Biochemist: A tyrosine, flanked by arginine and methionine, sits almost at the end of our target, a bacterial PCP reductase family protein or possibly one domain of it.

The target sequence: MELVRGTLVQQRDPEPAPADVRAAAPVWTAEASQRLERVPEFVRPMARQAIERYATEQGYREITVRVVDEARARYMP

The starting binder, a nanobody numbered sequentially along its chain: QVQLVETGGGLVQPGGSLRLSCTASGFTSKFPLLTWYRQAPGKQRELVAVIDNASGSTNYTDSVRGRFTISRDNTKNMVYLQMNSLKPEDTAVYYCNVGFSSSWGQGTQVTVSS

In silico complex, binder last:
């Protein structure tokens, strides 16, 4: 069962598996990945996870620069 | 506006321990990244520790890894920094922050000296 709202649920027909095996992490555009490099390396892995969590909550399948900026406004008041 | 109050600093001998506390309010983000910085005399403020408030994941600079532990209590809007095995090099004013905001508290002085 896909747990994320608005995520494309059309997985290539996997056999039944542990609940989240088929959940697709959002895909980062090259530009969004480059935007993340502006974040200090010390926190970059955590910032990546936070942005991915945000995108999943919003139902975004793709992380563009716009999605990164939306997530930053949410996590960096 | 983000509002930050740091407490818990003091004078301690090398090898000693201190626990810093931070009250953080005035933000609307439900699960911010929470951070501690420090600034030694004549140096730039440096990031020391971070915790992802939602997941509990943490990271530290190498100079404090294994000695400092960041934690939080969301029911009290508190962030903590447990500092063990303190060294003279840890002497600094310590600041907490919510995310990477430009709002700063007054900080709390930690002095490690014989």
């Amino acid at each position: 069962m896909e747990l994320v709202r608005g995520t494309l649920v059309q997985q290539r027909d996997p056999e039944p598996a542990p609940a989240d095996v088929r959940a697709a992490a959002p895909v980062w555009t090259a530009e969004a990945s480059q935007r993340l490099e502006r974040v200090p390396e010390f926190v970059r892995p955590m910032a990546r996870q936070a942005i991915e969590r945000y995108a999943t909550e919003q139902g975004y399948r793709e992380i563009t620069v716009r999605v990164v900026d939306e997530a930053r406004a949410r996590y960096m008041p | 506006q983000v509002q930050l109050v740091e407490t818990g600093g003091g004078l301690v001998q090398p090898g000693g321990s201190l626990r810093l506390s931070c009250t953080a309010s005035g933000f609307t983000s439900k699960f911010p990244l929470l951070t501690w910085y420090r600034q030694a005399p004549g140096k730039q403020r440096e990031l020391v520790a971070v915790i992802d408030n939602a997941s509990g994941s943490t990271n530290y600079t190498d100079s404090v890894r294994g000695r400092f532990t960041i934690s939080r209590d969301n029911t009290k809007n508190m962030v903590y920094l447990q500092m063990n095995s303190l060294k003279p090099e840890d002497t600094a004013v310590y600041y907490c922050n919510v995310g990477f905001s430009s709002s700063w508290g007054q900080g709390t002085q930690v002095t490690v000296s014989s």

Structural biologist: The structures and binding changes we discuss are all computed, and none is measured.

Biochemist: Does Ser29Tyr, in the binder's CDR1 loop, improve binding?

Structural biologist: No, predicted binding stays about the same. The starting design has no reliable pose, and the tyrosine finds no consistent contact.

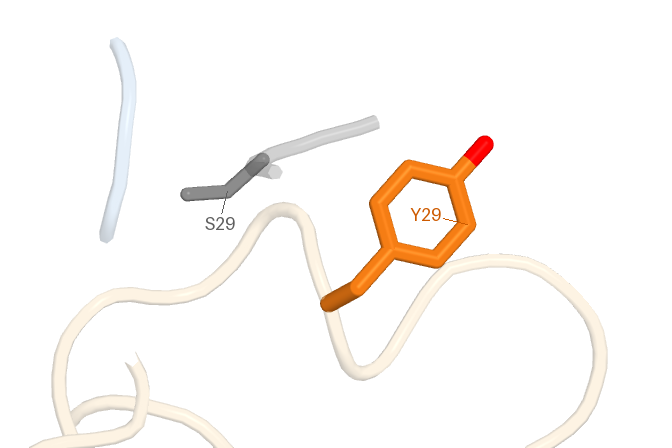
Ser29Tyr, with the old binder overlaid on the new pose and no target residue near enough to draw; close-ups show old side chains gray, new ones orange and target residues blue. Throughout, dashed lines are the polar contacts of just the one model drawn; the text goes by what most predictions agree on, which may be fewer bonds.

Biochemist: Is binding worse or better with Phe27Arg, Ile51Val and Phe100Leu?

Structural biologist: Most likely neither, by the prediction. All three binding loops change, but the binder's placement remains too uncertain to assign contacts.

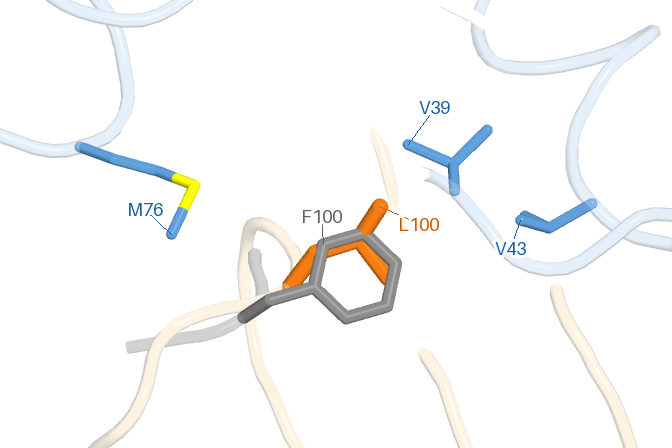
Phe100Leu with target Val39, Val43 and Met76.

Biochemist: Does binding survive Phe31Ile, Ser57Thr and Phe100Met intact?

Structural biologist: Yes, it is predicted to be about unchanged. Two aromatic rings give way to nonaromatic hydrophobic side chains, and the pose stays unresolved.

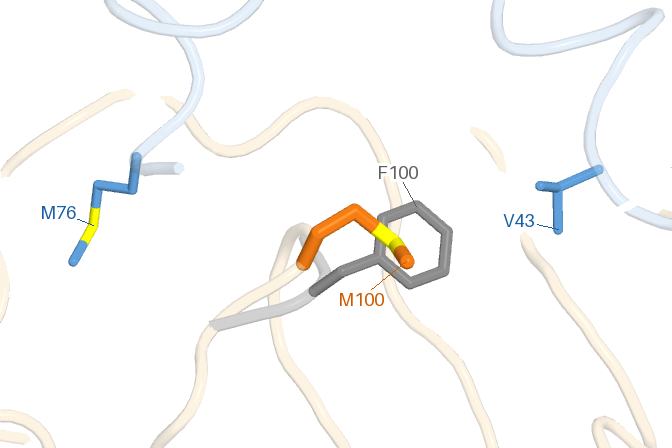
Phe100Met with target Val43 and Met76.

Biochemist: Do Phe27Tyr, Ser57Leu and Phe100Leu help?

Structural biologist: No, modelled binding stays about level. An extra hydroxyl in CDR1 and leucines in CDR2 and CDR3 yield no dependable pose.

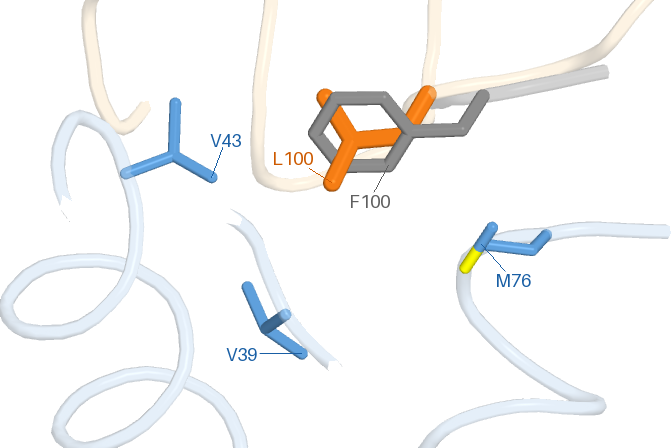
Phe100Leu beside target Val39, Val43 and Met76.

Biochemist: Which way does binding go with Ser29Tyr, Asp52Trp and Ser101Arg?

Structural biologist: Down, the prediction says. The variant adds bulk and positive charge, but with no trustworthy pose, contacts cannot explain the drop. The starting design remains the best so far.

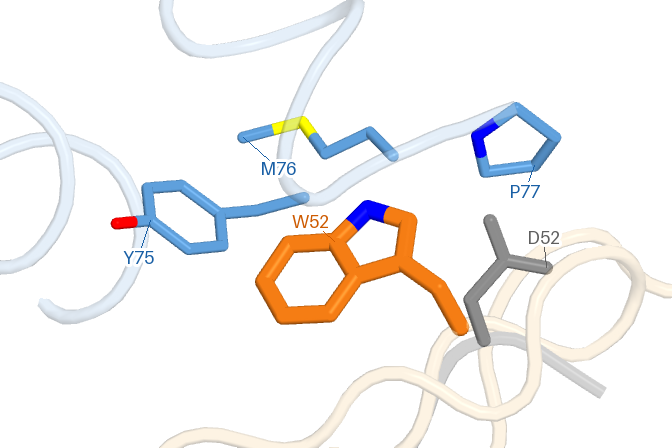
Asp52Trp with target Tyr75, Met76 and Pro77, the old binder overlaid on the new pose.

Biochemist: Does binding hold up under Pro32Ala, Gly99Lys and Phe100Gln?

Structural biologist: Yes, and it is predicted to improve greatly. A defined pose appears. In CDR3, Lys99 lies against the target's Ala73, Arg74, Tyr75 and Met76, while Gln100 brushes Arg74 and Tyr75. Ala32 in CDR1 grazes that tyrosine too.

Lysine offers a long hydrocarbon stem where glycine has no side chain, and replacing proline frees a backbone NH. Either could help, but the substitutions arrive together, so none gets sole credit. All three carry forward.

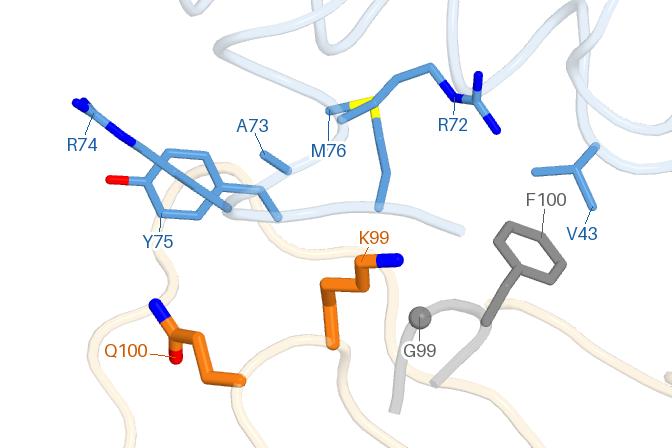
Gly99Lys and Phe100Gln with target Val43 and the stretch from Arg72 to Met76.

Biochemist: Does adding Ala54Lys, in CDR2, strengthen binding?

Structural biologist: Yes, predicted binding rises a great deal, making this the best design so far. Alanine already rests against the target's Arg53, and lysine does likewise despite bringing like charges close.

Elsewhere, the binder's Ala32 gains a backbone-to-backbone hydrogen bond with target Tyr75, Leu33 meets target Ala50, and Thr35 meets target Pro77. Binder Lys30 loses its salt bridge to target Glu57, and Phe31 leaves target Arg53 and Tyr54. I infer that the gain comes from this reseating.

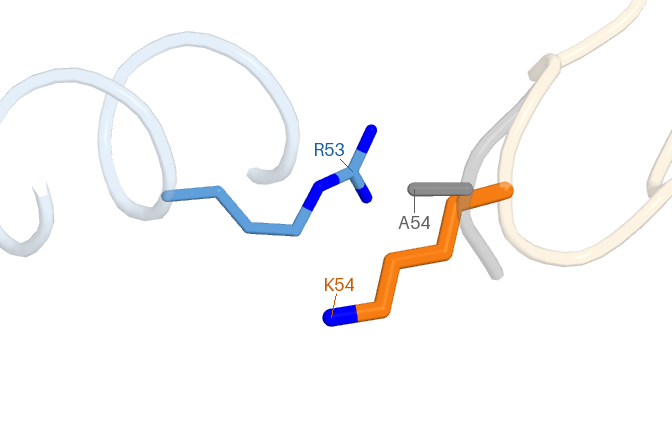
Ala54Lys with target Arg53.

Biochemist: Is the variant with Lys30Glu, Lys99Gly and Gln100Phe worse or better?

Structural biologist: Much worse, by the prediction. Lys30 only grazes the target's Tyr75, whereas Glu30 sits near target Glu57, acid beside acid. Gly99 gives up the lysine's broad packing. In the best design so far, Gln100 forms backbone hydrogen bonds with target Arg72 and Met76, but Phe100 merely brushes Met76.

The pose shifts, and although binder Ser29 and Phe31 reach target Arg74, Ala32 loses its hydrogen bond.

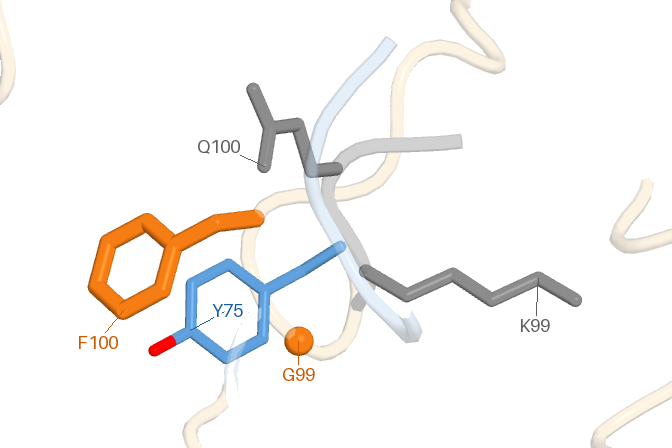
Gln100Phe and Lys99Gly with target Tyr75, the old binder overlaid on the new pose.

Biochemist: Does binding come through Thr28Ile, Phe31Tyr and Ser55Thr intact?

Structural biologist: Yes, and it is predicted to improve. Position 28 has no consistent contact either way. Tyr31 lies against the target's Tyr75, as phenylalanine does. Thr55 lightly touches target Arg53, which serine does not steadily reach, while binder Ser101 stops packing against target Ala73. These small differences don't clearly explain the gain. All three substitutions join the best design so far.

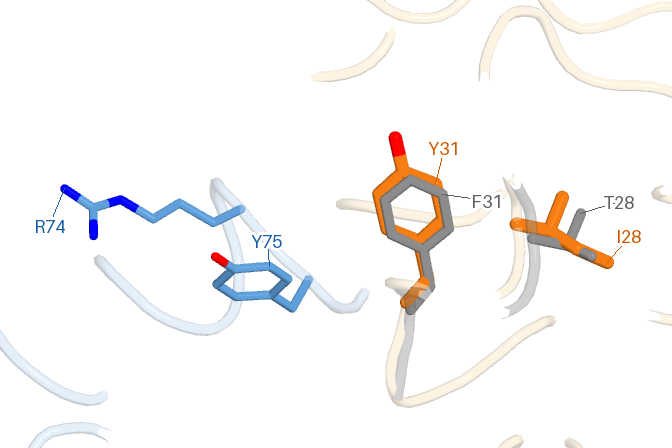
Phe31Tyr and Thr28Ile with target Arg74 and Tyr75.

Biochemist: Does Asn97Ser, in CDR3, make it bind better?

Structural biologist: No, predicted binding is about the same, so Asn97 stays. Both side chains rest against the target's Pro77, suggesting that this contact doesn't need the amide.

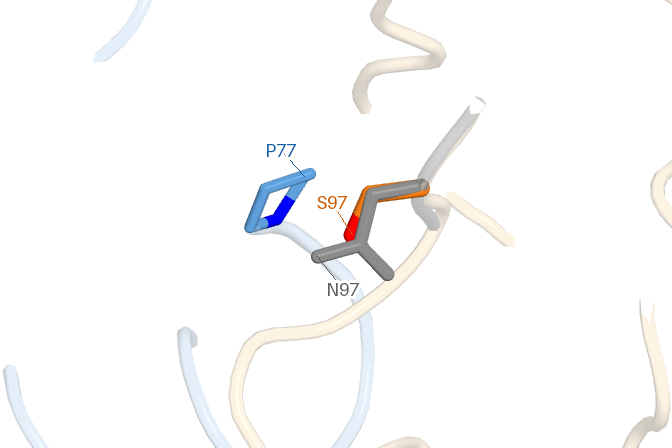
Asn97Ser with target Pro77.

Biochemist: Does Ser57Val, in CDR2, weaken or strengthen binding?

Structural biologist: Most likely neither, in the prediction. Serine and valine both just skim the target's Met46, probably too lightly for added hydrophobicity to matter. Ser57 stays.

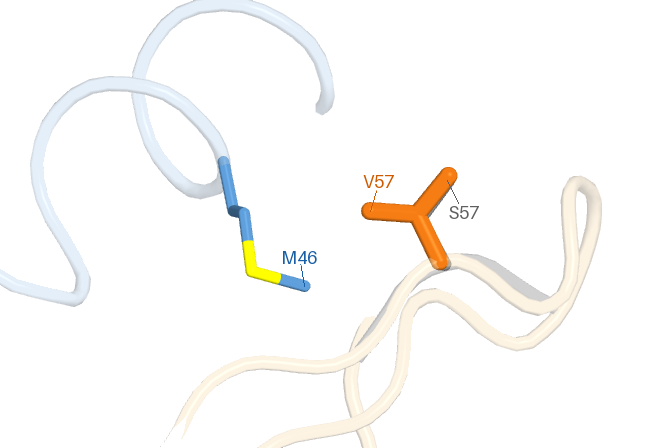
Ser57Val with target Met46.

Biochemist: Does binding withstand Lys54Ala, Lys99Gly and Gln100Phe?

Structural biologist: No, it is predicted to weaken sharply. Ala54 keeps only slight contact with the target's Arg53, and Gly99 loses the packing on target Ala73 and Arg74. Phe100 settles against target Val39 and Val43, without the backbone bonds to Arg72 and Met76. A ring on that hydrophobic patch looks sensible, but here it apparently cannot make up for the losses.

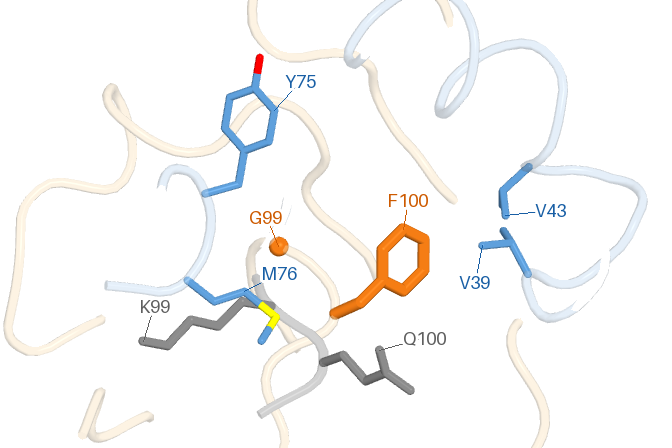
Gln100Phe and Lys99Gly with target Val39, Val43, Tyr75 and Met76, the old binder overlaid on the new pose.

Biochemist: Do Tyr31Glu, Thr55Ser and Asn59Leu improve binding?

Structural biologist: No, predicted binding is far worse, and the pose is different. Glu31 loses the ring's contact with target Tyr75, and Ser55 the light touch on target Arg53. Asn59 in CDR2 packs against the target's Phe42 and hydrogen-bonds to its backbone. Leucine's side chain cannot make that bond, and ends up against target Met46, Ala47 and Tyr75. Losing either the ring or the hydrogen bond might unseat the binder.

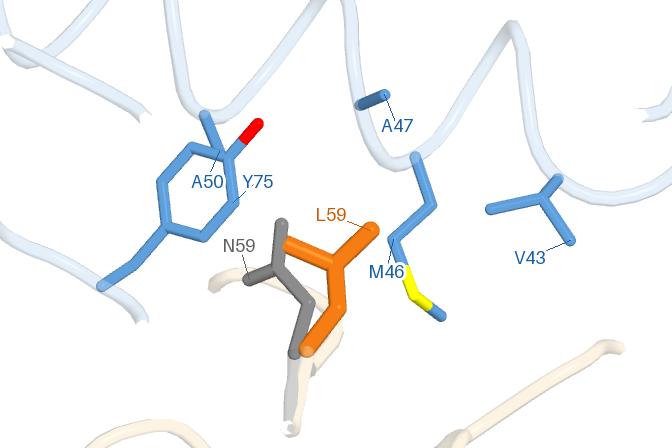
Asn59Leu with target Val43, Met46, Ala47, Ala50 and Tyr75, the old binder overlaid on the new pose.

Biochemist: Is binding worse or better with Leu33Phe, Ile51Val and Ser57Glu?

Structural biologist: Far worse, the prediction says. Leu33 in CDR1 fits against the target's Ala47, Ala50 and Met76, and phenylalanine adds Met46 and Pro77. Position 51 skims target Met46 either way, while Glu57 of the binder now presses against it. More contact thus accompanies a poorer result. The ring may crowd the site, or the charge may sit badly against methionine, but the contacts don't settle it.

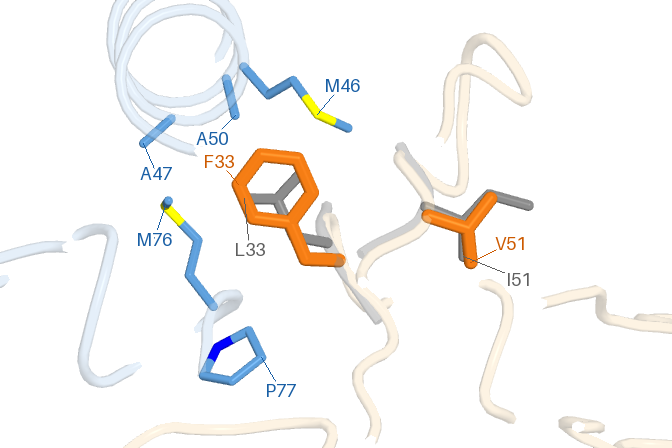
Leu33Phe and Ile51Val with target Met46, Ala47, Ala50, Met76 and Pro77.

Biochemist: Does binding survive Lys30Val, Asp52Tyr and Lys99Gln intact?

Structural biologist: No, it is expected to fall steeply. Asp52 in CDR2 forms a salt bridge with the target's Arg53, which tyrosine trades for packing along that helix. Gln99 lies against target Arg74, Tyr75 and Met76 but leaves Ala73.

Position 30 swaps a light touch on target Tyr75 for a backbone-mediated hydrogen bond with target Asp13, and binder Phe27 packs nearby. Meanwhile, Ala32 loses its bond to Tyr75. The new contacts seem a poor exchange.

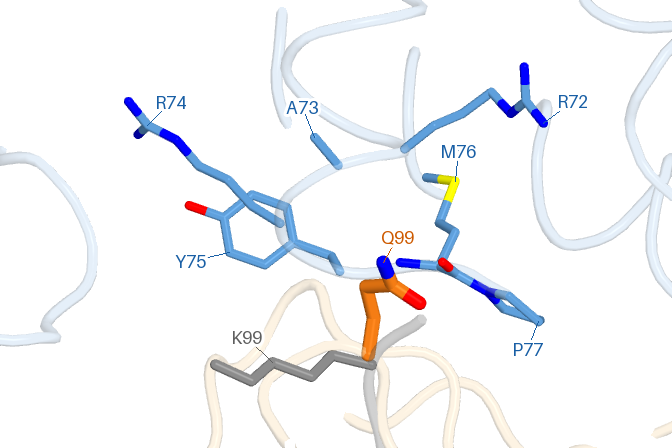
Lys99Gln with target Arg72 through Pro77, the old binder overlaid on the new pose.

Biochemist: Do Lys30Asn, Lys99Gly and Ser101Gly make it bind better?

Structural biologist: No, modelled binding is much worse. Position 30 grazes the target's Tyr75 either way. Gly99 loses the packing on target Ala73 and Arg74, and Gly101 lacks the serine hydroxyl that bonds to Ala73's backbone. Gln100, though unchanged, loses its backbone bond to target Arg72. Two glycines plausibly leave CDR3 too loose to hold that pairing.

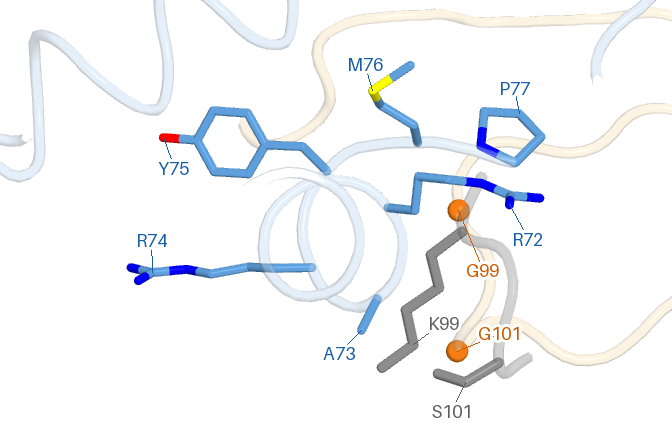
Lys99Gly and Ser101Gly with target Arg72 through Pro77.

Biochemist: Which design comes out best overall?

Structural biologist: The one carrying Thr28Ile, Phe31Tyr, Pro32Ala, Ala54Lys, Ser55Thr, Gly99Lys and Phe100Gln. It is predicted to bind far better than the start, with a confidently modelled interface.

Its sequence: QVQLVETGGGLVQPGGSLRLSCTASGFISKYALLTWYRQAPGKQRELVAVIDNKTGSTNYTDSVRGRFTISRDNTKNMVYLQMNSLKPEDTAVYYCNVKQSSSWGQGTQVTVSS

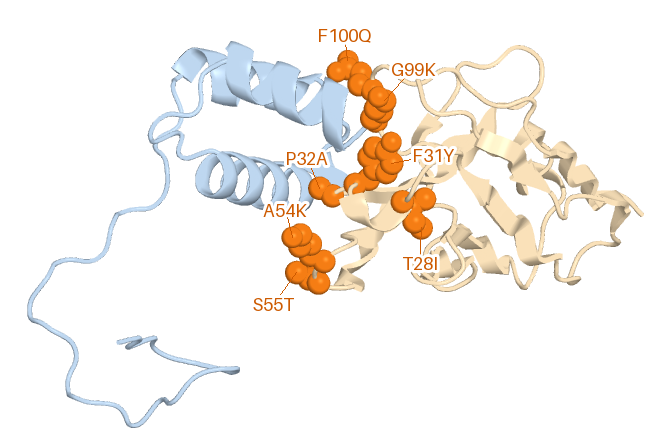
The whole final complex, target pale blue and binder pale orange, with side chains that differ from the start as orange spheres.

Biochemist: So what does this target want from a binder?

Structural biologist: The predictions favor backbone pairing with its C-terminal end: binder Ala32 with Tyr75, Val98 with Met76, and Gln100 with Arg72 and Met76. Around that, they favor an aromatic ring at binder position 31, lysine's long stem at 99 and a hydroxyl at 101.

The target's hydrophobic patch, around Phe42, Val43, Met46, Ala47 and Ala50, takes aliphatic side chains: the binder's Leu33, Val50 and framework Leu47. Binder Asn59 adds a hydrogen bond at Phe42, and target Arg53 is met by an acid at 52 and lysine at 54. Binder positions 57 and 97 tolerate the modest swaps tried.

The predictions disfavor variants that put glycine at 99 or 101, restore phenylalanine at 100, enlarge Leu33, or replace Asp52 or Asn59 with hydrophobic residues. Those changes all come in groups, so their individual costs remain inferences.